Q: The target is the DUF1127 domain-containing protein from Sulfitobacter marinus.

Target sequence: MAYLNATTAPSLADRFNAVMSMIATRRKQARVYRATFNELSSLSNRELADLGMSRSQIRSIALETGRNAA

Starting antibody Fv, with heavy (HC) and light (LC) chains each numbered sequentially: VH: QVQLVQSGGGVVQPRRSLRLSCAASGFDFEFYVMHWVRQAPGKGLEWVAVISVDGDQTYYADSVKGRFTVSRDNSKNTLYLQMNSLRAEDTSVYYCARGVLNIIGGRLTGLSLDTWGQGTLVTVSS VL: QPVLTQPPSASGSPGQRVTISCSGSSSNIAGSYINWYQQLPGTAPKLLIYSNNQRPSGVPDRFSGSKSGTSASLAISGLQSEDEAVYYCAATDKKRAAVVVFGGGTKLTVL

The two are predicted to dock like this:
């Protein structure tokens, strides 16, 4: 009787589901990025300051916000 | 994992000082507005302070203005609260929290505190 | 300064629906979006509802929020014993959007 434990590779269904989940995640991240960028860009400099932000930071904040929308 | 880990609490006499720390991980700290919120024993939540993403703008509750200073070191992913001239009424659990923008349907709908530290007890007693 | 008013307590039996109200004291609060935080005994608060009626990932759909005029409500259906907590409404200040105002909290008891 063999006692070696084989690591079971993911099934084809498991691999397909992982790819589909990754695509859905990236689509959500892109939507969140675009929405954040567009909304912050529409604010005045005063409105951005009231949020604790500056106009020079909008792209970086939107990228970070999109990345964390997993 | 998005996480905030706090330190620096303790028992202190009135008119003394303490510095609280809040270490961030799992996100790019420098792009988030950060908050301090406190809770006196048996009482509700009281907002204390907020600091801008680059640390150049700060706002305080009237109860702590002139005594507390919020700061951040973005290179160390750490938020601080310097508490000077402590009073008995400052006795509280202090929480740090991450501020996030809420955007629904492409419109800004406000801010929320989506991630909180575990809390640090500060006891000010004679 | 805006004030958010909550009843100090609420109660319900398991399986029932409870609502917790939150009302503003000024027109500036009436135009604000309301967040709700849950604080279980001995723990840090947790974001439960944001922007009046949105649930973060991981919050069960038996928690729901609504807002009408100057009043907001948190509803909990299918009440469970682990829902026993203090619930806070909160808003951002309209003049300084990074500033947060909390309600006084409602202690929910599950009977």
């Amino acid at each position: 009787m063999a006692y070696l434990n084989a690591t079971t590779a993911p099934s084809l269904a498991d691999r397909f589901n992982a790819v589909m989940s990754m695509i859905a995640t990236r689509r959500k991240q892109a939507r969140v990025y675009r929405a954040t960028f567009n909304e912050l860009s529409s604010l005045s400099n005063r409105e951005l300051a009231d949020l604790g932000m500056s106009r020079s930071q909008i792209r970086s904040i939107a990228l970070e916000t999109g990345r964390n929308a997993a | 994992q998005v996480q905030l880990v706090q330190s620096g609490g303790g028992v202190v006499q009135p008119r003394r000082s303490l510095r609280l720390s809040c270490a961030a991980s799992g996100f790019d700290f420098e792009f988030y507005v950060m908050h301090w919120v406190r809770q006196a024993p048996g009482k509700g939540l009281e907002w204390v302070a907020v600091i801008s993403v680059d640390g150049d703008q700060t706002y305080y509750a009237d109860s702590v203005k002139g005594r507390f200073t919020v700061s951040r070191d973005n290179s160390k992913n750490t938020l601080y609260l310097q508490m000077n001239s402590l009073r008995a009424e400052d006795t509280s659990v202090y929480y740090c929290a991450r501020g996030v923008l809420n955007i629904i349907g492409g419109r800004l709908t406000g801010l929320s505190l989506d991630t909180w530290g575990q809390g640090t007890l500060v006891t000010v007693s004679s | 300064q805006p004030v958010l008013t909550q009843p100090p307590s609420a109660s319900g039996s398991p399986g029932q629906r409870v609502t917790i109200s939150c009302s503003g004291s000024s027109s500036n609060i009436a135009g604000s979006y309301i967040n709700w935080y849950q604080q279980l005994p001995g723990t840090a608060p947790k974001l439960l509802i944001y922007s009046n009626n949105q649930r973060p990932s991981g919050v069960p759909d038996r928690f729901s929020g609504s807002k009408s005029g100057t009043s907001a409500s948190l509803a909990i259906s299918g009440l469970q014993s682990e829902d026993e907590a203090v619930y806070y409404c909160a808003a951002t200040d309209k003049k300084r959007a990074a500033v947060v105002v909390f309600g006084g909290g409602t202690k929910l008891t599950v009977l």

A: All structures and outcomes here are computer predictions, and no binding has been measured.

Q: What does HC F31L+I103W+G106H do?

A: F31 packs on target S60, I61 and E64, I103 on target A35, T36 and E39, and G106 grazes the latter patch. The modelled interaction gets weaker. L31 keeps its partners, W103 trades A35 for L40, and H106 meets A35. HC D28 and L108 lose backbone hydrogen bonds to target E64 and E39, perhaps displaced by the added bulk.

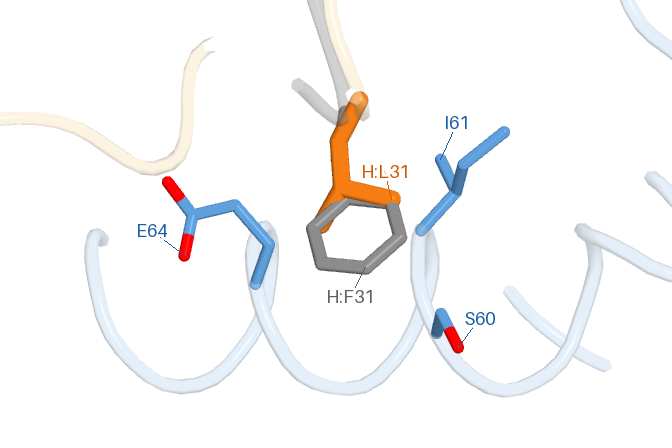
HC F31L beside target S60, I61 and E64, with old side chains gray, new ones orange and target residues blue. Here and below, any dashes link polar atoms that lie close in one sampled model; a bond that most other predictions lack is treated as absent in the text.

Q: And HC I103Y+G106D+L108D?

A: Alongside I103 and G106, L108 rests on target E39 and L51, its backbone hydrogen-bonding E39. This is expected to be a much weaker binder, with no reliable placement. Two new acids near E39 probably repel it.

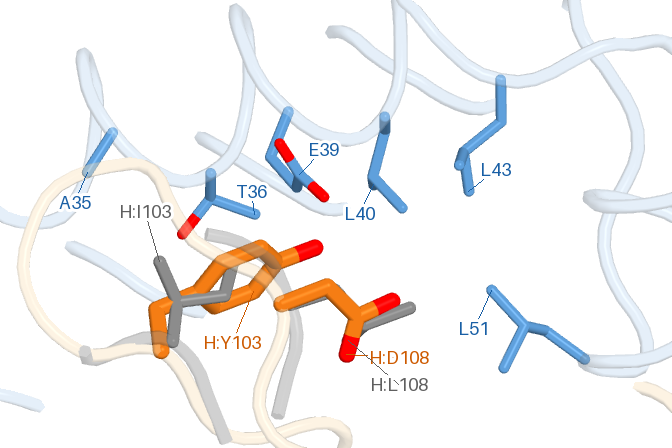
HC I103Y+L108D overlaid on the earlier pose, near target T36, E39 and L51.

Q: What about HC V33A+D54E with LC K95S?

A: V33 sits on target G52, D54 hydrogen-bonds target Q57, and K95 brushes target D50. Predicted affinity falls sharply, and the complex is uncertain. Shrinking V33 may leave a gap over G52.

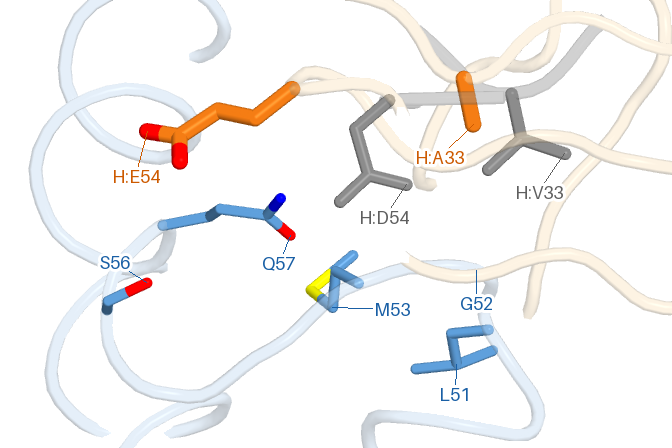
HC V33A+D54E near target G52 and Q57.

Q: How does HC Y32M+S52W fare?

A: Y32 hydrogen-bonds target E64 and N68, while S52 lies against target G52. The modelled interaction gets far weaker, with no dependable arrangement. Methionine cannot replace those bonds, and tryptophan may not fit serine's space.

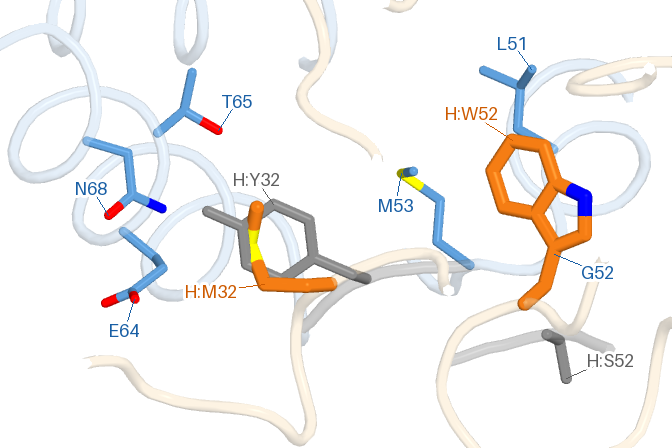
HC Y32M+S52W near target G52, E64 and N68.

Q: What happens with HC Y32W+V53T?

A: Y32 bonds to target E64 and N68; V53 pairs backbones with target G52 and packs on M53 and Q57. The pair is expected to enhance affinity, and this becomes the working design. W32 bonds to E64 and packs on N68, which gains a hydrogen bond from HC R98. T53 keeps the backbone pairing and adds bonds to G52's backbone and Q57, though HC D54 releases Q57. Threonine plausibly helps by offering a hydroxyl at valine's size, but either mutation could be responsible.

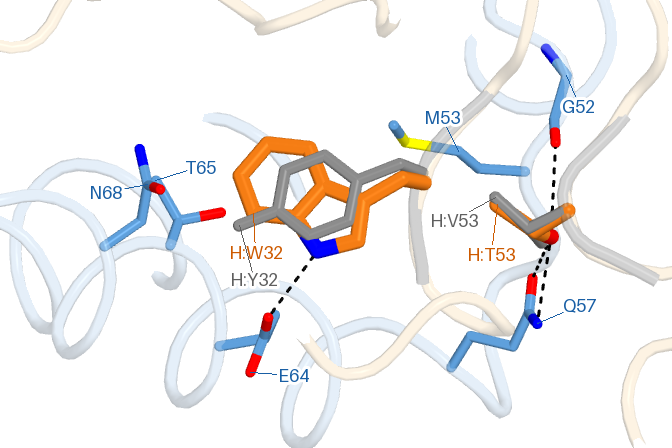
HC Y32W+V53T with target G52, Q57, E64 and N68.

Q: And HC W32Y with LC A98I?

A: W32 holds target E64 and N68, and A98 now only skims target D50 and L51. The mutant is expected to be a weaker binder. I98 packs on L51 and Y32 bonds to E64 and N68, but HC R98 loses N68 and HC Q57 leaves target A49. Tyrosine may compete with R98 for N68.

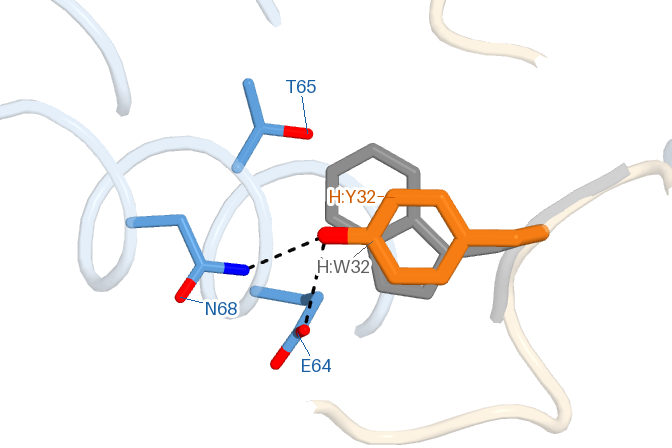
HC W32Y beside target E64 and N68.

Q: What does HC D28K+V33D+G106R do?

A: D28's backbone bonds to target E64 despite their like charges, V33 covers target G52, and G106 is just within reach of target E39. These mutations are expected to reduce affinity greatly, and no convincing complex forms. The positive charges look complementary, but burying aspartate against G52 could outweigh them.

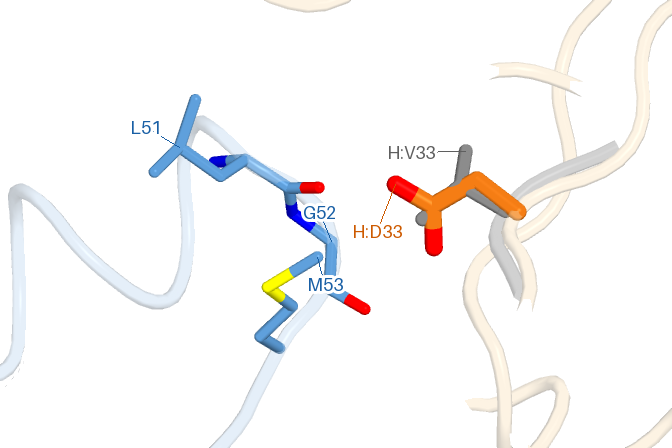
HC V33D overlaid on the earlier pose, near target L51, G52 and M53.

Q: What about HC W32Y+Q57R?

A: W32 lies on target E64 and N68, and Q57 on target A49. The modelled interaction weakens. R57 adds bonds to the backbone of target A49 and M53, yet Y32 again bonds to N68 while HC R98 lets go. That recurrence casts suspicion on tyrosine.

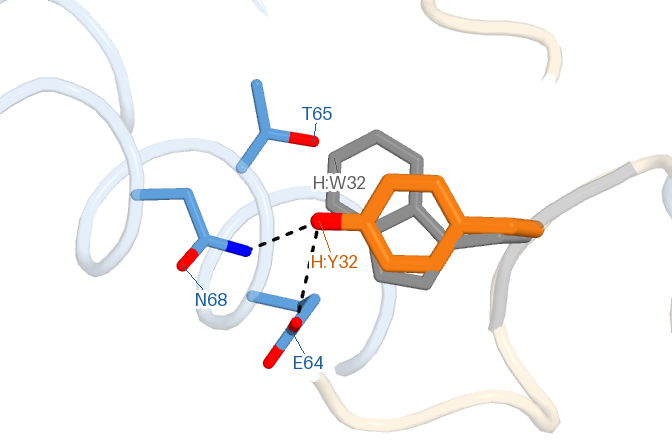
HC W32Y with target E64, T65 and N68.

Q: And HC D28Y+F31Y?

A: D28 meets target E64, and F31 spans target S60, I61 and E64. Predicted affinity is essentially unchanged, so the working design stays. Both tyrosines keep the contacts without adding hydrogen bonds. Removing the acid beside E64 brings no evident gain in this pairing.

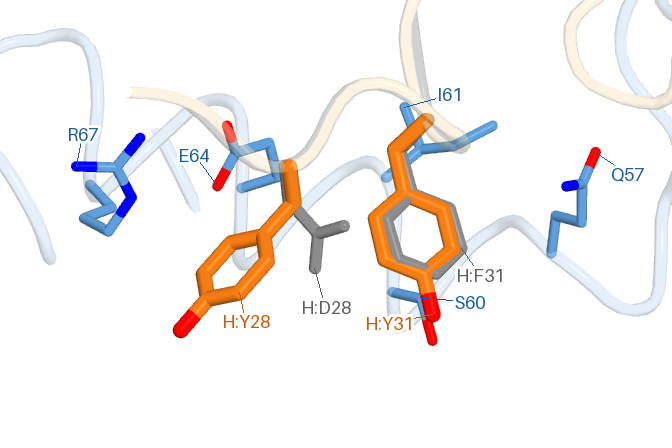
HC D28Y+F31Y near target S60, I61 and E64.

Q: How does HC W32L+R107K fare?

A: W32 bonds to target E64 and packs on N68; R107 hardly reaches target E39. A weaker binder is expected. K107 forms a salt bridge with E39, but L32 only packs on E64. HC D28 and F31 stop packing on E64, and HC L101 on target L51, suggesting that the large ring supports the surrounding fit.

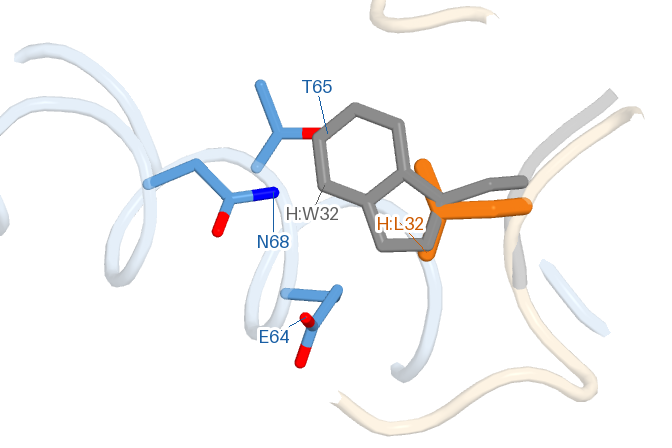
HC W32L beside target E64 and N68.

Q: What about HC V33M+T53Y?

A: Both original residues meet target G52, and T53 also bonds to target Q57. The modelled interaction becomes much weaker, leaving the binding mode unresolved. Glycine allows a close approach, which larger side chains probably obstruct.

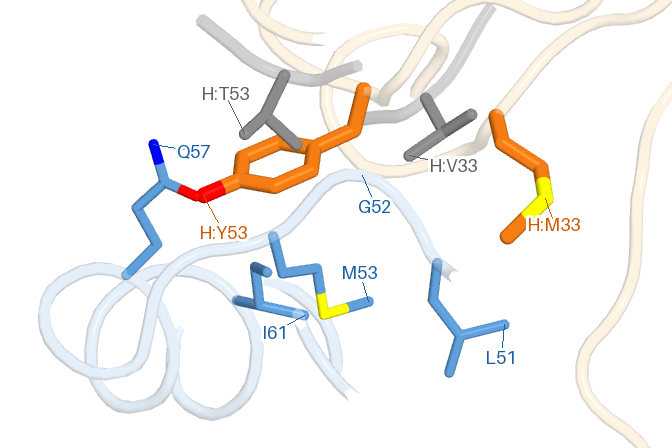
HC V33M+T53Y around target G52, M53 and Q57.

Q: And HC W32N+T53R?

A: W32 engages target E64 and N68, and T53 target G52 and Q57. Expected affinity drops steeply, with no trustworthy pose. Asparagine lacks the broad ring, and arginine is likely too long for threonine's place.

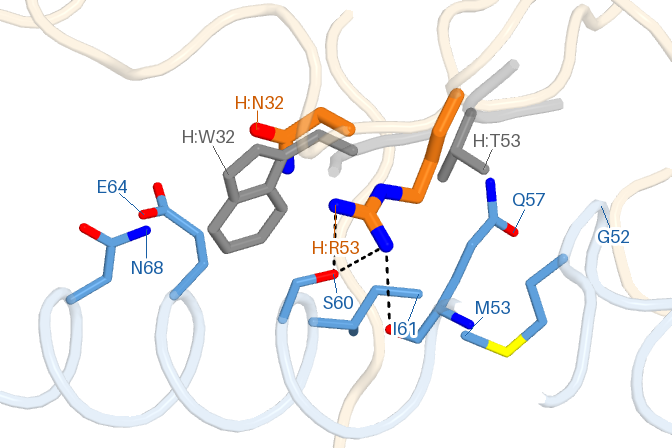
HC W32N+T53R near target G52, Q57, E64 and N68.

Q: What does HC D28H+W32N+V33Q do?

A: D28 and W32 hold target E64, while V33 touches target G52. This is expected to be a far weaker binder, and its placement is unclear. Losing the ring and crowding G52 with a polar group could both contribute.

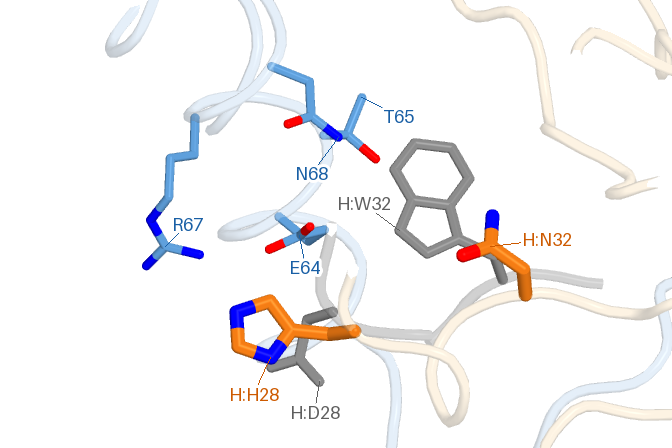
HC D28H+W32N near target E64 and N68.

Q: What happens with HC F31W+T53D?

A: F31 rests on target S60, I61 and E64; T53 bonds to target G52 and Q57. The pair is expected to reduce affinity severely, and no clear complex emerges. Aspartate cannot donate hydrogen bonds as threonine does, and tryptophan may crowd the helix.

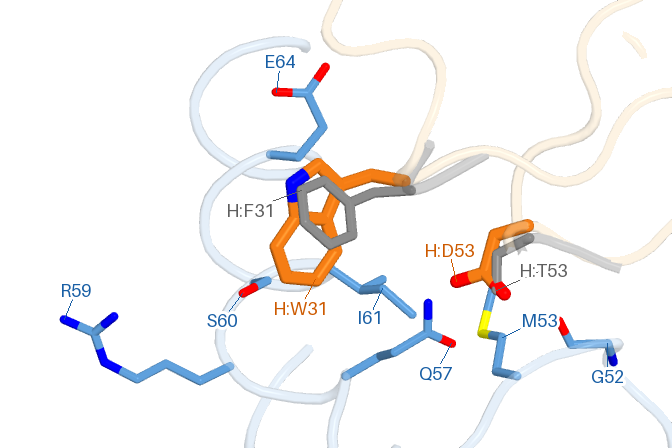
HC F31W+T53D overlaid on the earlier pose, near target G52, Q57 and I61.

Q: And HC V33Y+S52G with LC A98G?

A: V33 and S52 flank target G52, and A98 lightly touches target D50 and L51. The modelled interaction is far weaker, without a settled pose. Tyrosine may block the approach, while the glycines remove packing and could loosen their loops.

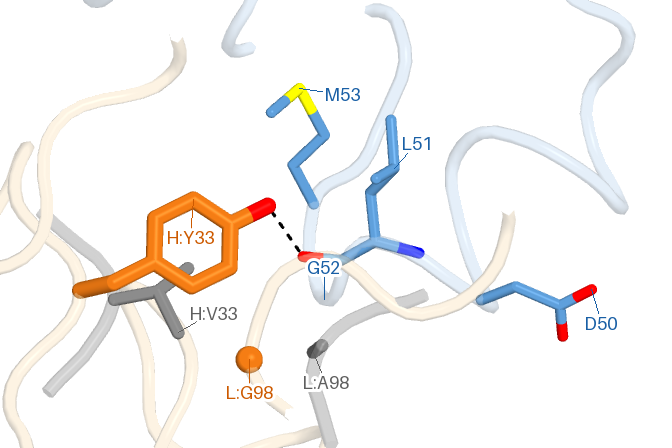
HC V33Y and LC A98G near target D50, L51 and G52.

Q: What about HC D28N+Q57R?

A: D28 holds target E64 through its backbone and packing, with their acids close together; Q57 packs on target A49. The mutant is expected to be a stronger binder and becomes the working design. N28 adds a hydrogen bond to E64, while R57 simply packs on A49. Since Y28 also removed the charge, the new bond may be what matters, though arginine's share cannot be separated.

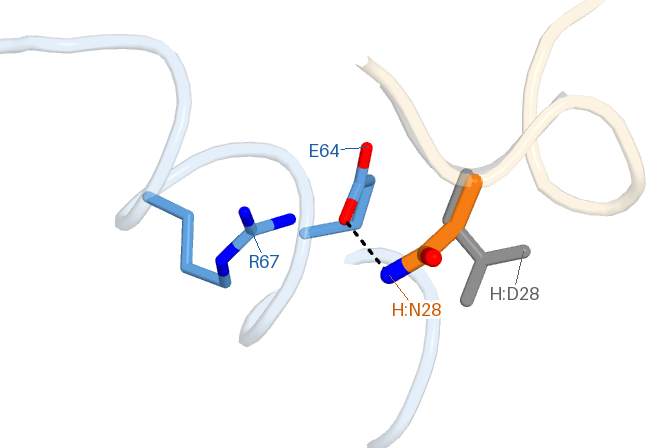
HC D28N beside target E64 and R67.

Q: How does HC V33H+I104V with LC A30E fare?

A: V33 packs on target G52; the other two have no lasting target contact. Predicted affinity is greatly reduced. H33 bonds to target L51's backbone, but HC T53 loses both bonds to G52 and HC F31 leaves target I61. As the other mutations remain out of contact, histidine probably pries the loop away.

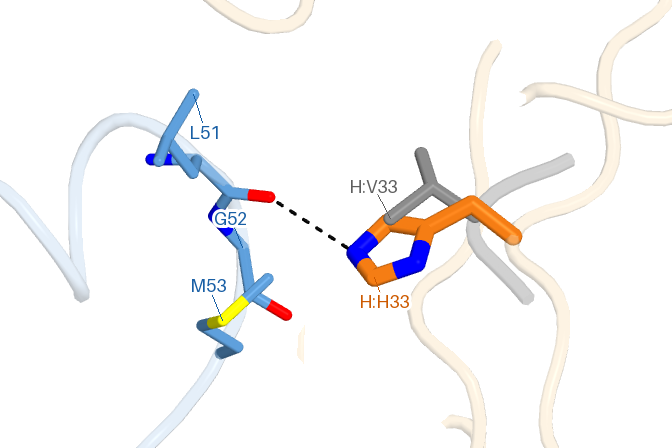
HC V33H with target L51, G52 and M53.

Q: And HC G99L with LC A97S+A98I?

A: G99 makes no stable target contact, A97 packs on target L51, and A98 grazes target D50. The modelled interaction gets stronger, and all three mutations are kept. I98 takes over packing on L51 as S97 recedes. HC R107 gains a salt bridge to target E39, while HC I103 loses target A35 and HC L108 loses L51. L99 stays out of contact and may reshape its loop, but the contacts do not single out a cause.

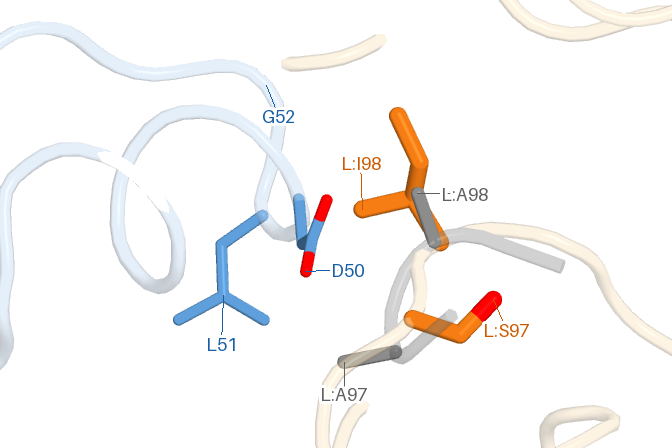
LC A97S+A98I near target D50, L51 and G52.

Q: Which design is best overall?

A: The one carrying HC D28N+Y32W+V53T+Q57R+G99L and LC A97S+A98I. It is expected to be a much stronger binder than the start, and its interface is predicted with confidence.

Final sequence: VH: QVQLVQSGGGVVQPRRSLRLSCAASGFNFEFWVMHWVRQAPGKGLEWVAVISTDGDRTYYADSVKGRFTVSRDNSKNTLYLQMNSLRAEDTSVYYCARLVLNIIGGRLTGLSLDTWGQGTLVTVSS VL: QPVLTQPPSASGSPGQRVTISCSGSSSNIAGSYINWYQQLPGTAPKLLIYSNNQRPSGVPDRFSGSKSGTSASLAISGLQSEDEAVYYCAATDKKRSIVVVFGGGTKLTVL

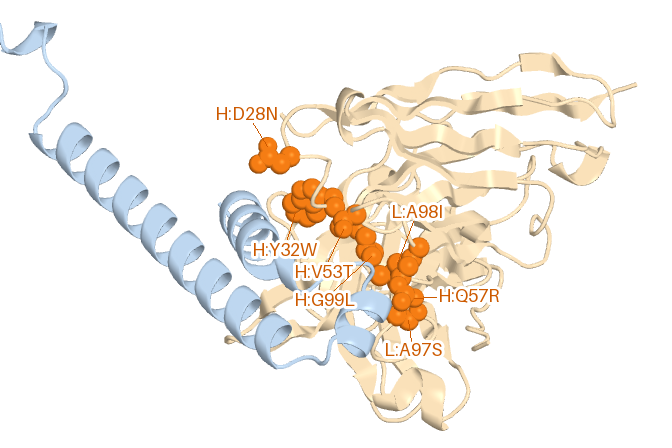
The whole final complex, with the target pale blue, the binder pale orange and changed side chains as orange spheres.

Q: What does this target want from a binder?

A: The predictions favor a close fit around target G52: compact HC V33 and S52, with T53 hydrogen-bonding to G52 and target Q57. At target E64 and N68, they favor neutral, hydrogen-bonding HC N28, the broad ring of W32 and the donor R98, with aromatic F31 against the neighboring helix surface.

Hydrophobic HC L101, I103 and L108 and LC I98 cover target T36, E39, L40, L51 and M53. HC R107 supplies a positive charge for E39, and HC R57 rests on target A49.

The predictions argue against replacing HC V33 or W32, putting bulk or charge at HC 53, and placing acids near target E39. Every mutant combines mutations, so these preferences for individual positions remain inferences.